# Recognizing the helices and strands of a RelE/ParE family toxin

A binder at this site had to meet two kinds of chemistry at once. Small alanines and larger hydrophobic residues offered a nonpolar surface, but among them lay polar and charged side chains that are costly to strip of water without a partner. The target was a type II toxin-antitoxin system RelE/ParE family toxin from Burkholderiales, possibly a single domain of it, and the binder was an antibody Fv.

Target sequence: MHTSGPHITTLKRLPRFERDYKSLSSKLQQAVAAAVADLMKHPIPNSRRLHSLRGHRNPKIFTIDVMSNHAYKISFEIDGETAILRRVATHKHIDDAP

Starting Fv: VH: QVQLQQSGSELVRPGASVKLSCKASGYTFTKHLMHWVKQRPGQGLEWIGTILTLLGETYYDEKFKNKATLTVDTSSSTAFMQLSSLTSEDSAVYFCTRLPSFLDKSDAGSYWGQGTLVTVSA VL: QAVVTQESALTTSPGETVTLTCRSSTGTVTDGNYANWVQEKPDHFFTGLIGDTTKRLPGVPARFSGSLIGHKAALTITGAQTEDESVYFCALQMALRPVFGGGTKLTVL

Co-folded model of the target and the binder:
């Protein structure tokens, strides 16, 4: 198993993530819980399609998929071993305002 | 009021399996996670695993992934844990618990079942 | 895997202030660990006291408070009472997984 990629041991969330999360259905909230659990794995499972967003370098912004249909994503920053959760929203909304 | 009502004690032989239940009331079962915890005499509390009560996805501590199986029945608001291939090391009190979650700060509550004693006789 | 450590035992007297601590092997405990404190009463009866680091749960006496002190989570009992003699566990969230400390036996003499 490759051990490359980020190694996240601590999570923080921005107020915007908290608001986004609260607006989600119960099903999506549990899907987010599953995605966050996978974010803490090393390596992060390929099914989450971790990647950095183009044009965002200070700070770098990363995304993972919430569901297998790729409709929702979580955006986050990485500071050391801390992932700082920024947003959870539709794919389009994340692309527009990560 | 939140209640977690667990099934009664079990006396079982080595090699058998047992299925424990935890009926939730006083809240919307599918809006919260459910954890299972083991307590042995002289040992602290051990996290066994967590189940996402709506999606059914499960997460286990490494030492329990071949021992415990977590399931739910959402229509009865009941969580289950099956323990397989029982040995004397599995003799313990087992709890279901709803703990505060990273994702939901609005409910900081910590709610515990009364525990189910499992005794594996040698 | 992370280890959460508590004092094994503490002794206090009625009316005194006592502080129990909860340390993580992975580093400083922060509000990102969502520390919670539970009291174990006789016959394995667990009662939640503090959640999300500082939030006193409904029905919990005001003498109980939670905080971060130094690099640890802390439970402070201001004006301890004899019925506070119990075992107290902390749990720290590592993502969605709770990691429990070994418990502190509090004696009130």
């Amino acid at each position: 198993m490759h051990t490359s990629g980020p190694h996240i041991t601590t999570l923080k969330r921005l107020p915007r993530f908290e608001r986004d999360y609260k607006s989600l259905s119960s099903k999506l909230q549990q899907a987010v819980a599953a995605a966050v659990a996978d974010l803490m794995k090393h390596p992060i499972p390929n099914s989450r399609r971790l990647h950095s967003l183009r044009g965002h370098r200070n700070p770098k912004i990363f995304t993972i998929d919430v569901m297998s249909n790729h409709a929702y994503k979580i955006s986050f920053e990485i500071d050391g071993e801390t992932a700082i959760l920024r947003r959870v929203a539709t794919h389009k909304h994340i692309d527009d305002a990560p | 009021q939140v209640q977690l009502q667990q099934s009664g004690s079990e006396l079982v032989r080595p090699g058998a399996s047992v299925k424990l239940s935890c009926k939730a009331s006083g809240y919307t079962f599918t809006k919260h996670l459910m954890h299972w915890v083991k307590q042995r005499p002289g040992q602290g509390l051990e996290w066994i695993g967590t189940i996402l009560t709506l999606l059914g996805e499960t997460y286990y501590d490494e030492k329990f992934k071949n021992k415990a199986t977590l399931t739910v029945d959402t229509s009865s608001s009941t969580a289950f844990m099956q323990l397989s291939s029982l040995t004397s090391e599995d003799s313990a009190v087992y709890f279901c618990t709803r703990l505060p979650s990273f994702l939901d700060k609005s409910d900081a509550g910590s709610y515990w079942g009364q525990g189910t004693l499992v005794t594996v006789s040698a | 895997q992370a280890v959460v450590t508590q004092e094994s035992a503490l002794t206090t007297s009625p009316g005194e202030t006592v502080t129990l601590t909860c340390r993580s092997s992975t580093g400083t405990v922060t509000d990102g660990n969502y520390a919670n404190w539970v009291q174990e009463k006789p016959d394995h009866f667990f009662t939640g006291l503090i959640g999300d680091t500082t939030k006193r749960l409904p029905g919990v006496p005001a003498r109980f408070s939670g905080s971060l002190i130094g690099h640890k989570a802390a439970l402070t009992i201001t004006g301890a009472q004899t019925e506070d003699e119990s075992v107290y566990f902390c749990a720290l969230q590592m993502a969605l997984r709770p990691v429990f400390g070994g418990g502190t036996k509090l004696t009130v003499l």

All structures and outcomes described here were computed from models of the interface, and none was measured. The prefixes H: and L: mark the antibody's heavy and light chains, each numbered sequentially, while target residues have no prefix. Each candidate was built on, and compared with, the best design so far, called the baseline.

## CDR-H2 and the helix bearing Q30

The first candidate combined H:T30E and H:L55V and was predicted to be damaging. Both positions kept their backbone hydrogen bonds to Q30, but the shorter valine no longer reached A31. In CDR-H3, H:L103 lost V32, while H:D104 gained a salt bridge to K22. Looser nonpolar packing may have outweighed that gain, though neither substitution was tested alone.

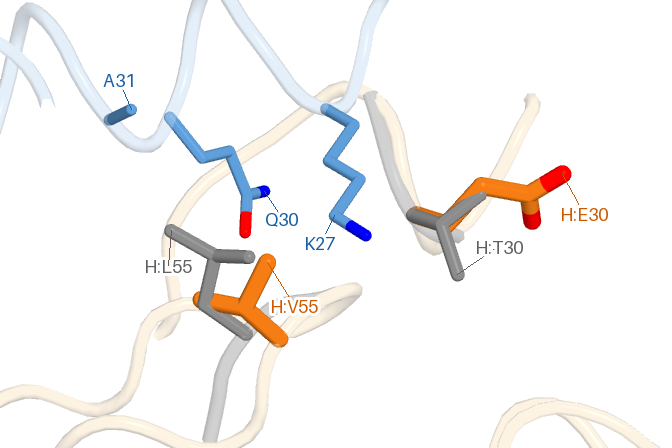
H:L55V and H:T30E beside K27, Q30 and A31, with old side chains in gray, new ones in orange and target residues in blue. In every panel, a dashed line is a polar contact in that particular model; only those that persist from model to model count as bonds in the text.

H:L52S with L:G32N was predicted to be severely damaging. The leucine in CDR-H2 had covered A34, whereas serine hydrogen-bonded to Q30, and H:L55 lost its backbone bond to that glutamine. The asparagine in CDR-L1 touched K12. The new polar bond seemed a poor trade for a hydrophobic fit against alanine.

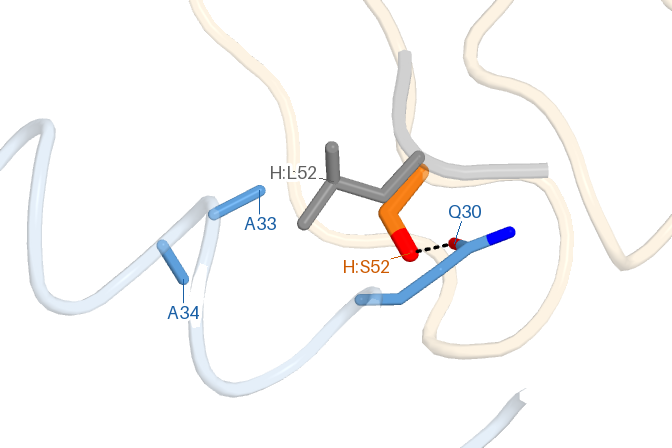
H:L52S near Q30, A33 and A34.

Heavy damage was also predicted for H:L54G with H:L55T. Glycine gave up the leucine's contacts with S26 and K27, threonine missed A31, and both lost their backbone bonds to Q30. The H:T53 side-chain bond to Q30 went too. Removing bulk and adding flexibility probably unsettled the loop's hold on the helix.

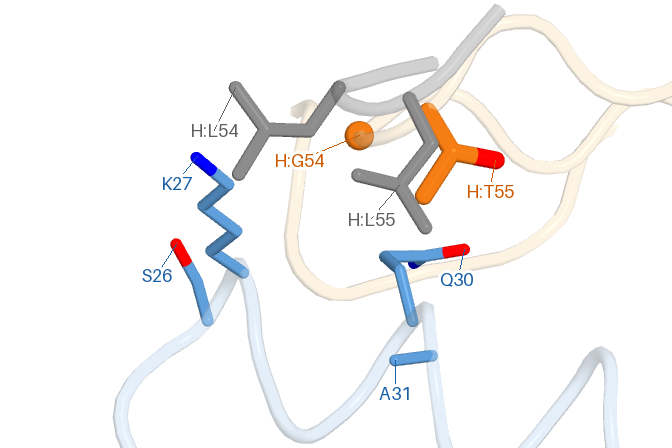
H:L54G and H:L55T with S26, K27, Q30 and A31.

## CDR-H3 and its flanking loops

H:H32Y together with H:L103F was predicted to be advantageous. Position H:32, in CDR-H1, only grazed Q30 with either side chain. At H:103, phenylalanine kept the leucine's contacts with F17, Y21 and A33 and reached V36 in place of V32, while neighbouring H:D104 formed a salt bridge with K22. An aromatic ring plausibly filled this hydrophobic patch better, although the tyrosine's share was unknown. This candidate became the baseline.

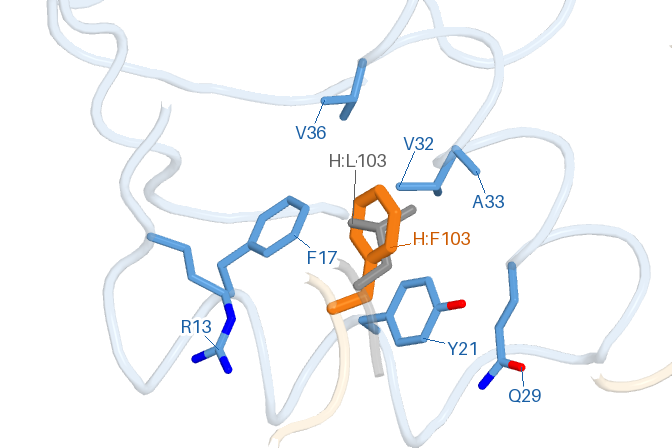
H:L103F among F17, Y21, V32, A33 and V36.

The combination of H:Y32F, H:F103L and H:K105R was predicted to be damaging. Little changed at H:32, but the restored leucine fell short of V36, and the bridge from H:D104 to K22 disappeared. Arginine kept the lysine's backbone bond to E18 while bringing positive charge close to R13. Poorer filling and repulsion could both have contributed.

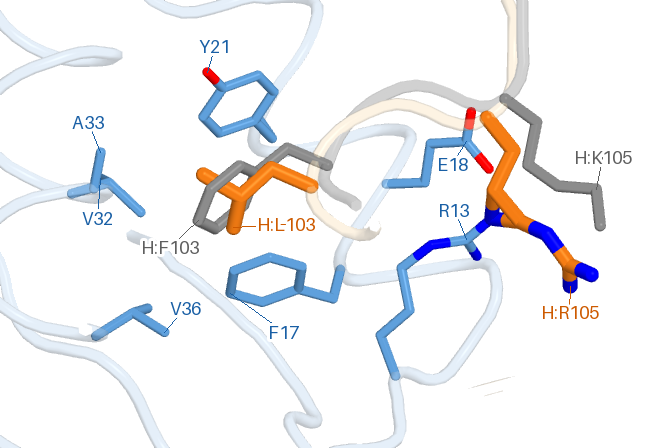
H:F103L and H:K105R near R13, F17, E18, Y21 and V36.

H:L54Q and H:F102W were predicted to be tolerated, leaving the baseline unchanged. Glutamine stayed against K27, kept the backbone bond to Q30 and hydrogen-bonded to S26, suggesting that a polar side chain could serve here. Tryptophan occupied the phenylalanine's place against the strand residues L11, K12, R13 and L85, with the same backbone bond to R13.

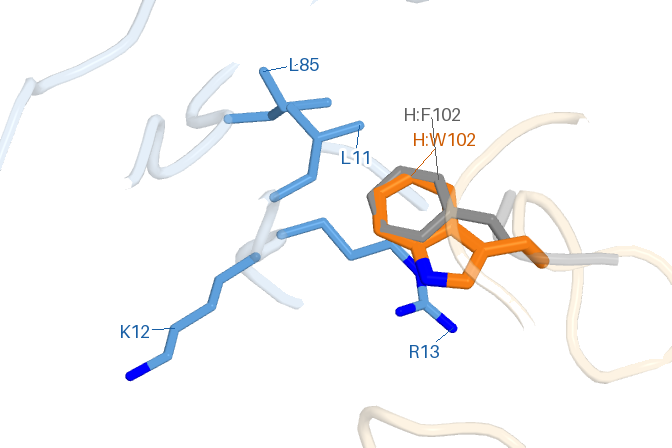
H:F102W against L11, K12, R13 and L85.

Pairing H:L55I with H:F103L was predicted to be damaging. Isoleucine held on to Q30 but lost A31. Leucine at H:103 again missed V36, and the K22 salt bridge again broke. That recurrence, with a different accompanying substitution, suggested that the phenylalanine helped to seat CDR-H3.

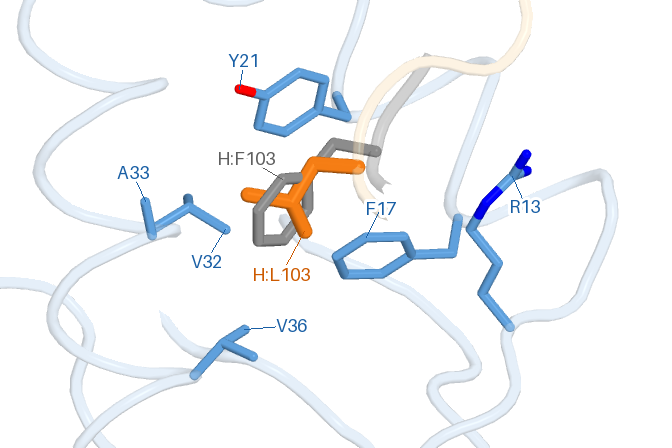
H:F103L beside F17, Y21, A33 and V36.

For H:L54W, H:F102D and H:D104K together, the prediction was severely damaging. The complex could not be modelled reliably, so no new contacts could be read. Chemically, aspartate would offer charge to the nonpolar L11 and L85, lysine would face its like charge at K22, and tryptophan might crowd CDR-H2. These remained conjectures.

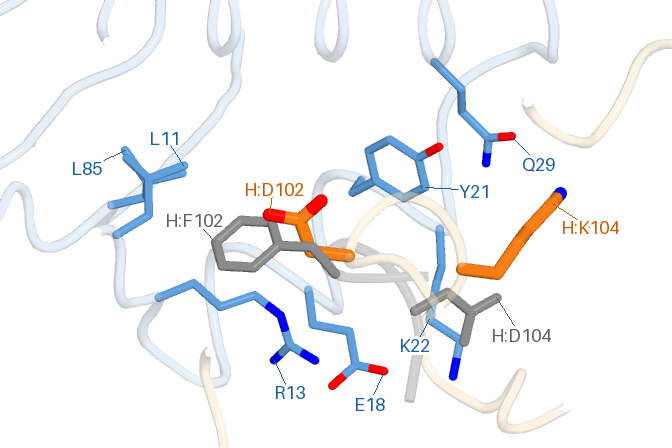
H:F102D and H:D104K, laid onto the baseline's pose, near L11, R13, E18, K22 and L85.

## R13, the strands and the surrounding contacts

H:Y32L with L:Y34W was predicted to be damaging. The tyrosine in CDR-L1 had lain against R13 and hydrogen-bonded to it, whereas tryptophan, lacking the hydroxyl, scarcely met it. Position H:32 remained marginal, though H:T53 lost its backbone bond to Q30. The loss of a polar partner for the arginine was one likely cost.

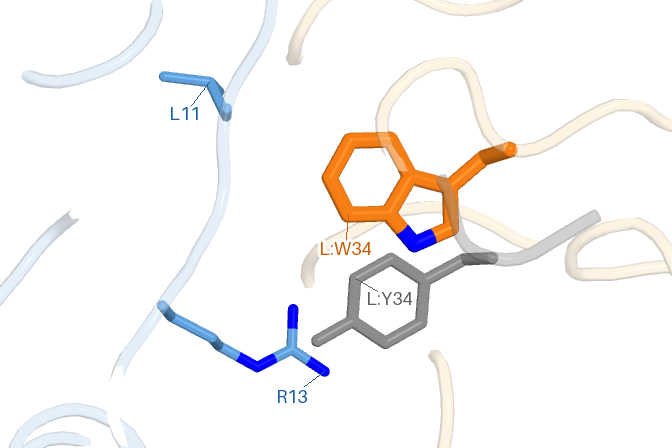
L:Y34W next to L11 and R13.

A candidate carrying H:L52N and H:F102T was predicted to be strongly damaging. Threonine preserved the backbone bond to R13 but shed the ring's packing against L11, K12, R13 and L85. Asparagine left A34 and bonded to the backbone of Q30, while H:T53 and H:L54 lost their backbone bonds to that residue. At both sites, polar bonding appeared unable to replace nonpolar bulk.

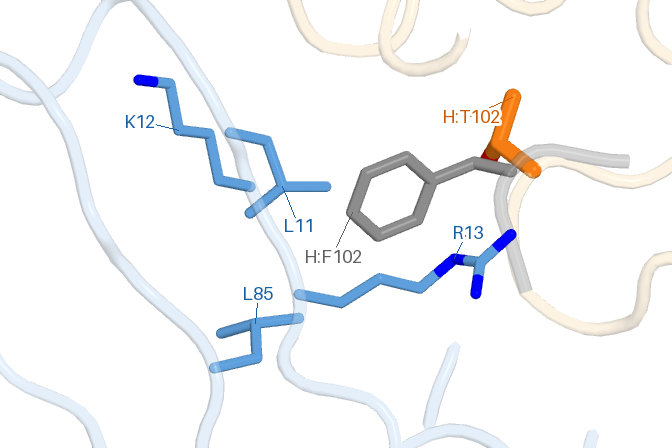
H:F102T facing L11, K12, R13 and L85.

The substitutions H:F102W, H:F103L and L:N33H were jointly predicted to be damaging. Tryptophan exchanged K12 for V36, leucine lost both F17 and V36, and H:K105 lost its backbone bond to E18. Position L:33 made no lasting contact before or after. Since tryptophan had been tolerated beside H:F103, suspicion fell mainly on the leucine.

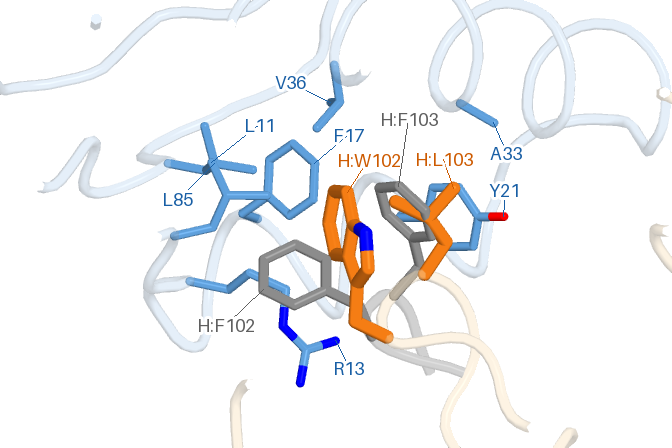
H:F102W and H:F103L with L11, R13, F17, Y21, V36 and L85.

Together, H:Y59T, H:S106N and L:Y34E were predicted to be tolerated, and the baseline stood. Threonine withdrew from A37, and asparagine only brushed E18 and K22. Glutamate replaced the tyrosine's hydrogen bond and packing with a salt bridge to R13. The arginine thus seemed to accept either oxygen-bearing partner, although gains and losses may have cancelled.

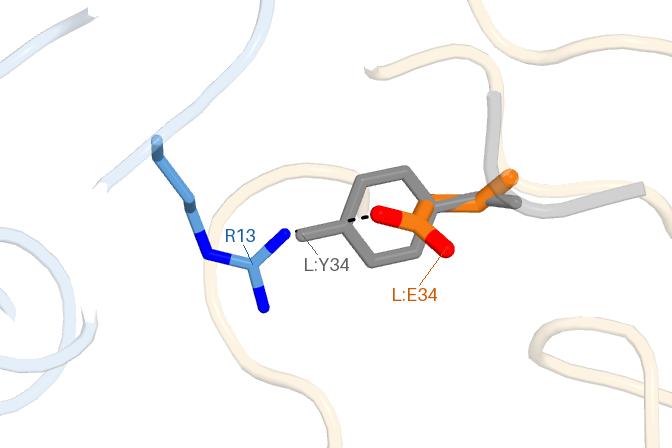
L:Y34E beside R13.

## The charged patch at E18 and K22

H:F102W, H:K105S and H:S106D were predicted to be advantageous as a set. Tryptophan retained the strand contacts, and L:M94 gained L11. Serine kept the backbone bond to E18 and added one through its hydroxyl, while removing a lysine that had lain against the positive R13. H:D106, replacing a serine at the fringe of E18, took over the K22 salt bridge from H:D104. Better matching of charges and polar groups was a plausible cause, though no single substitution could be credited. All three entered the baseline.

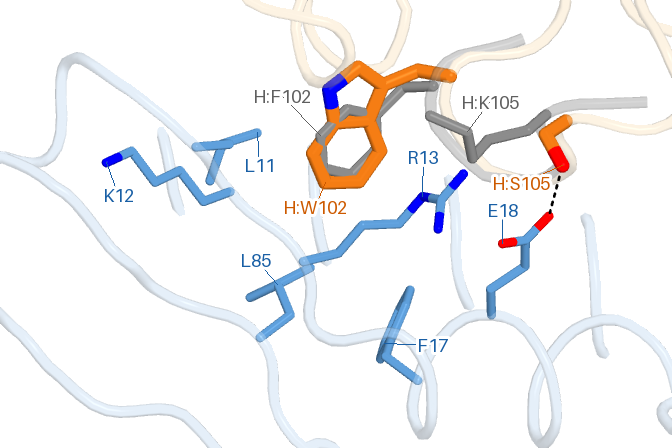
H:F102W and H:K105S with L11, K12, R13, E18 and L85.

## The helical face around A34

No clear change was predicted for H:L55I, H:S101N and L:T30D, which were tolerated but not retained. Isoleucine lost K27 and A31 while keeping the backbone bond to Q30. The other two positions had lacked stable contacts, and now asparagine hydrogen-bonded to Y21 and aspartate skimmed K12. Either the A31 contact mattered little or the additions offset its loss.

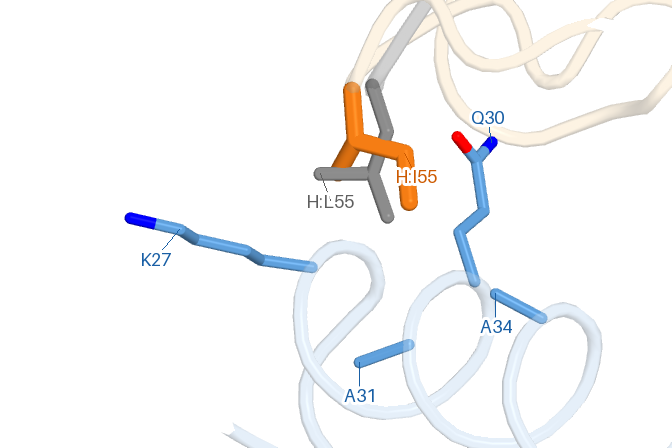
H:L55I near K27, Q30, A31 and A34.

H:L52F with L:M94L was predicted to be severely damaging. Phenylalanine kept A34 but shifted from Q30 to A33, and H:Y59 lost A34. In CDR-L3, leucine lost the methionine's contacts with T10, L11 and M40. Both replacements were hydrophobic, so shape was the likely problem: the ring may have been too broad, and the branched leucine too short.

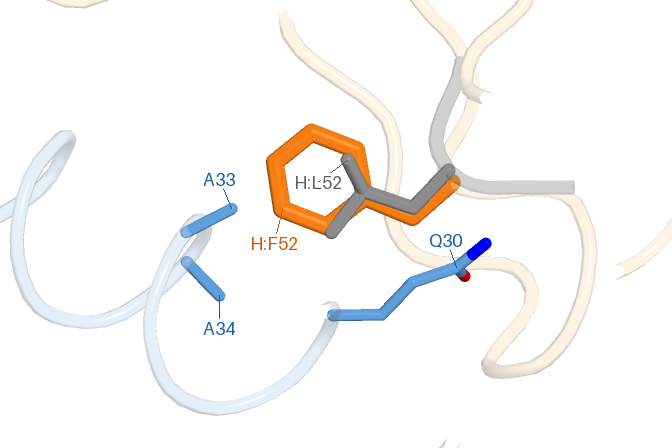
H:L52F against Q30, A33 and A34.

The prediction for H:L33D, H:E57Q and H:F103Y was likewise strongly damaging. Aspartate in CDR-H1 largely gave up the leucine's contact with Q30, glutamine lost a faint contact with A34, and tyrosine failed to reach V36. H:L52 and H:Y59 also left A34, and H:L55 left A31. Introducing a charge and a hydroxyl at previously nonpolar contacts probably disturbed packing along the helix.

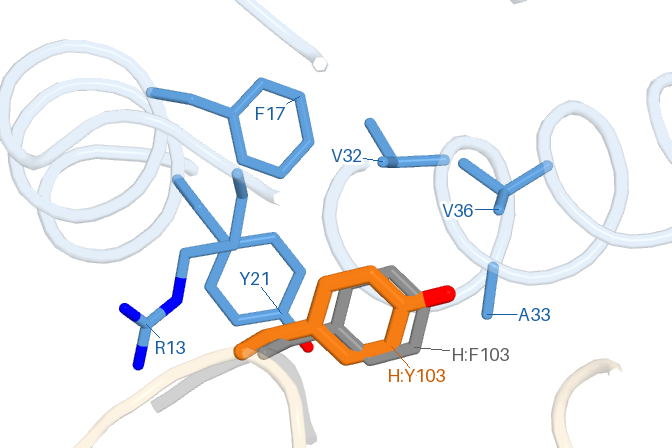
H:F103Y among F17, Y21, A33 and V36.

Combining H:L54P with H:L55I was predicted to be severely damaging. The binder shifted, with proline resting against Q30 instead of S26 and K27, and isoleucine moving to A34. Backbone bonds to Q30 vanished at H:T30, H:54 and H:55. Proline restricts the backbone and has no amide hydrogen to donate, making it the likelier cause, particularly as isoleucine had been tolerated in another combination.

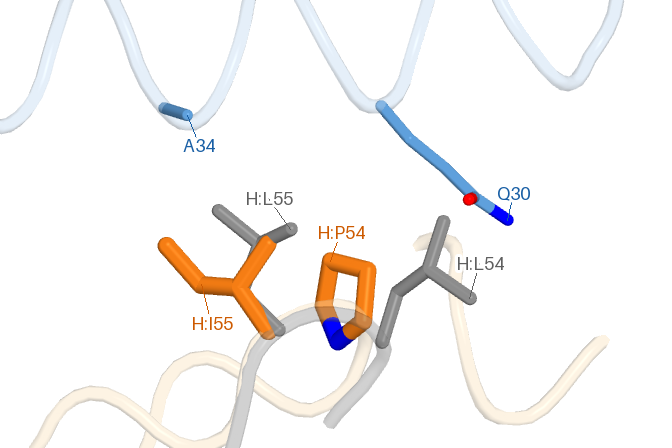
H:L54P and H:L55I near Q30 and A34, with the baseline binder laid onto the new pose.

H:E57K and L:N33Y were predicted to be tolerated, without displacing the baseline. Lysine lay against A34, which glutamate had only grazed, but H:L52 lost A34 and L:L96 lost A37. Position L:33 still found no stable partner. The indifference to charge reversal suggested that H:57 was peripheral.

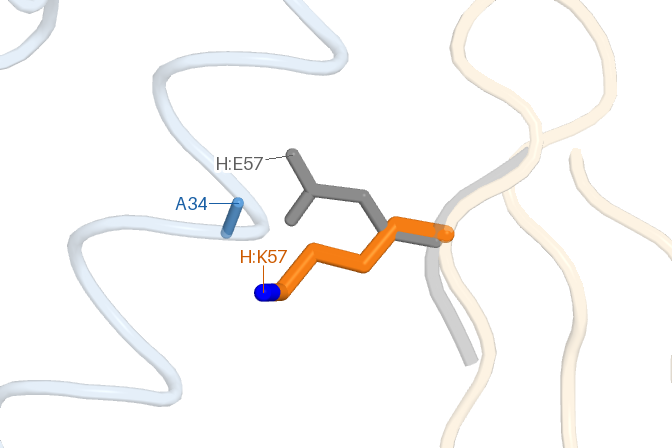
H:E57K beside A34.

## The assembled interface

The best design carried H:H32Y, H:F102W, H:L103F, H:K105S and H:S106D, with the light chain unchanged. Its interface was modelled with confidence, and it was predicted to be greatly advantageous relative to the starting Fv.

Final Fv: VH: QVQLQQSGSELVRPGASVKLSCKASGYTFTKYLMHWVKQRPGQGLEWIGTILTLLGETYYDEKFKNKATLTVDTSSSTAFMQLSSLTSEDSAVYFCTRLPSWFDSDDAGSYWGQGTLVTVSA VL: QAVVTQESALTTSPGETVTLTCRSSTGTVTDGNYANWVQEKPDHFFTGLIGDTTKRLPGVPARFSGSLIGHKAALTITGAQTEDESVYFCALQMALRPVFGGGTKLTVL

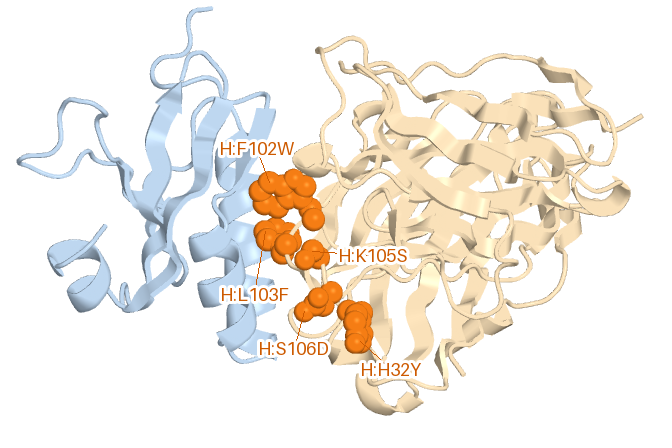
The final complex, with the target in pale blue, the binder in pale orange and side chains that differ from the start as orange spheres.

The predictions favored two adjacent aromatic anchors in CDR-H3: phenylalanine or tryptophan at H:102 against L11, K12, R13 and L85, and phenylalanine at H:103 against F17, Y21, A33 and V36. Beside them, they favored a small hydrogen-bond donor at H:105 for E18 and an aspartate within reach of K22. R13 was suited by tyrosine or glutamate at L:34.

Along the helix, the favored designs held Q30 through backbone bonds from H:T30 and H:53 to H:55. They kept leucine at H:33, H:52 and H:55, with some latitude for isoleucine at H:55 and glutamine at H:54, and methionine at L:94 to reach T10, L11 and M40.

Because substitutions came in groups, the cautions were inferences. The predictions weighed against glycine or proline at H:54, polar or bulkier replacements at H:52, small polar or charged residues at H:102, leucine or tyrosine at H:103, and added positive charge near R13 or K22. Above all, they disfavored gaining a hydrogen bond at the expense of well-fitted nonpolar packing.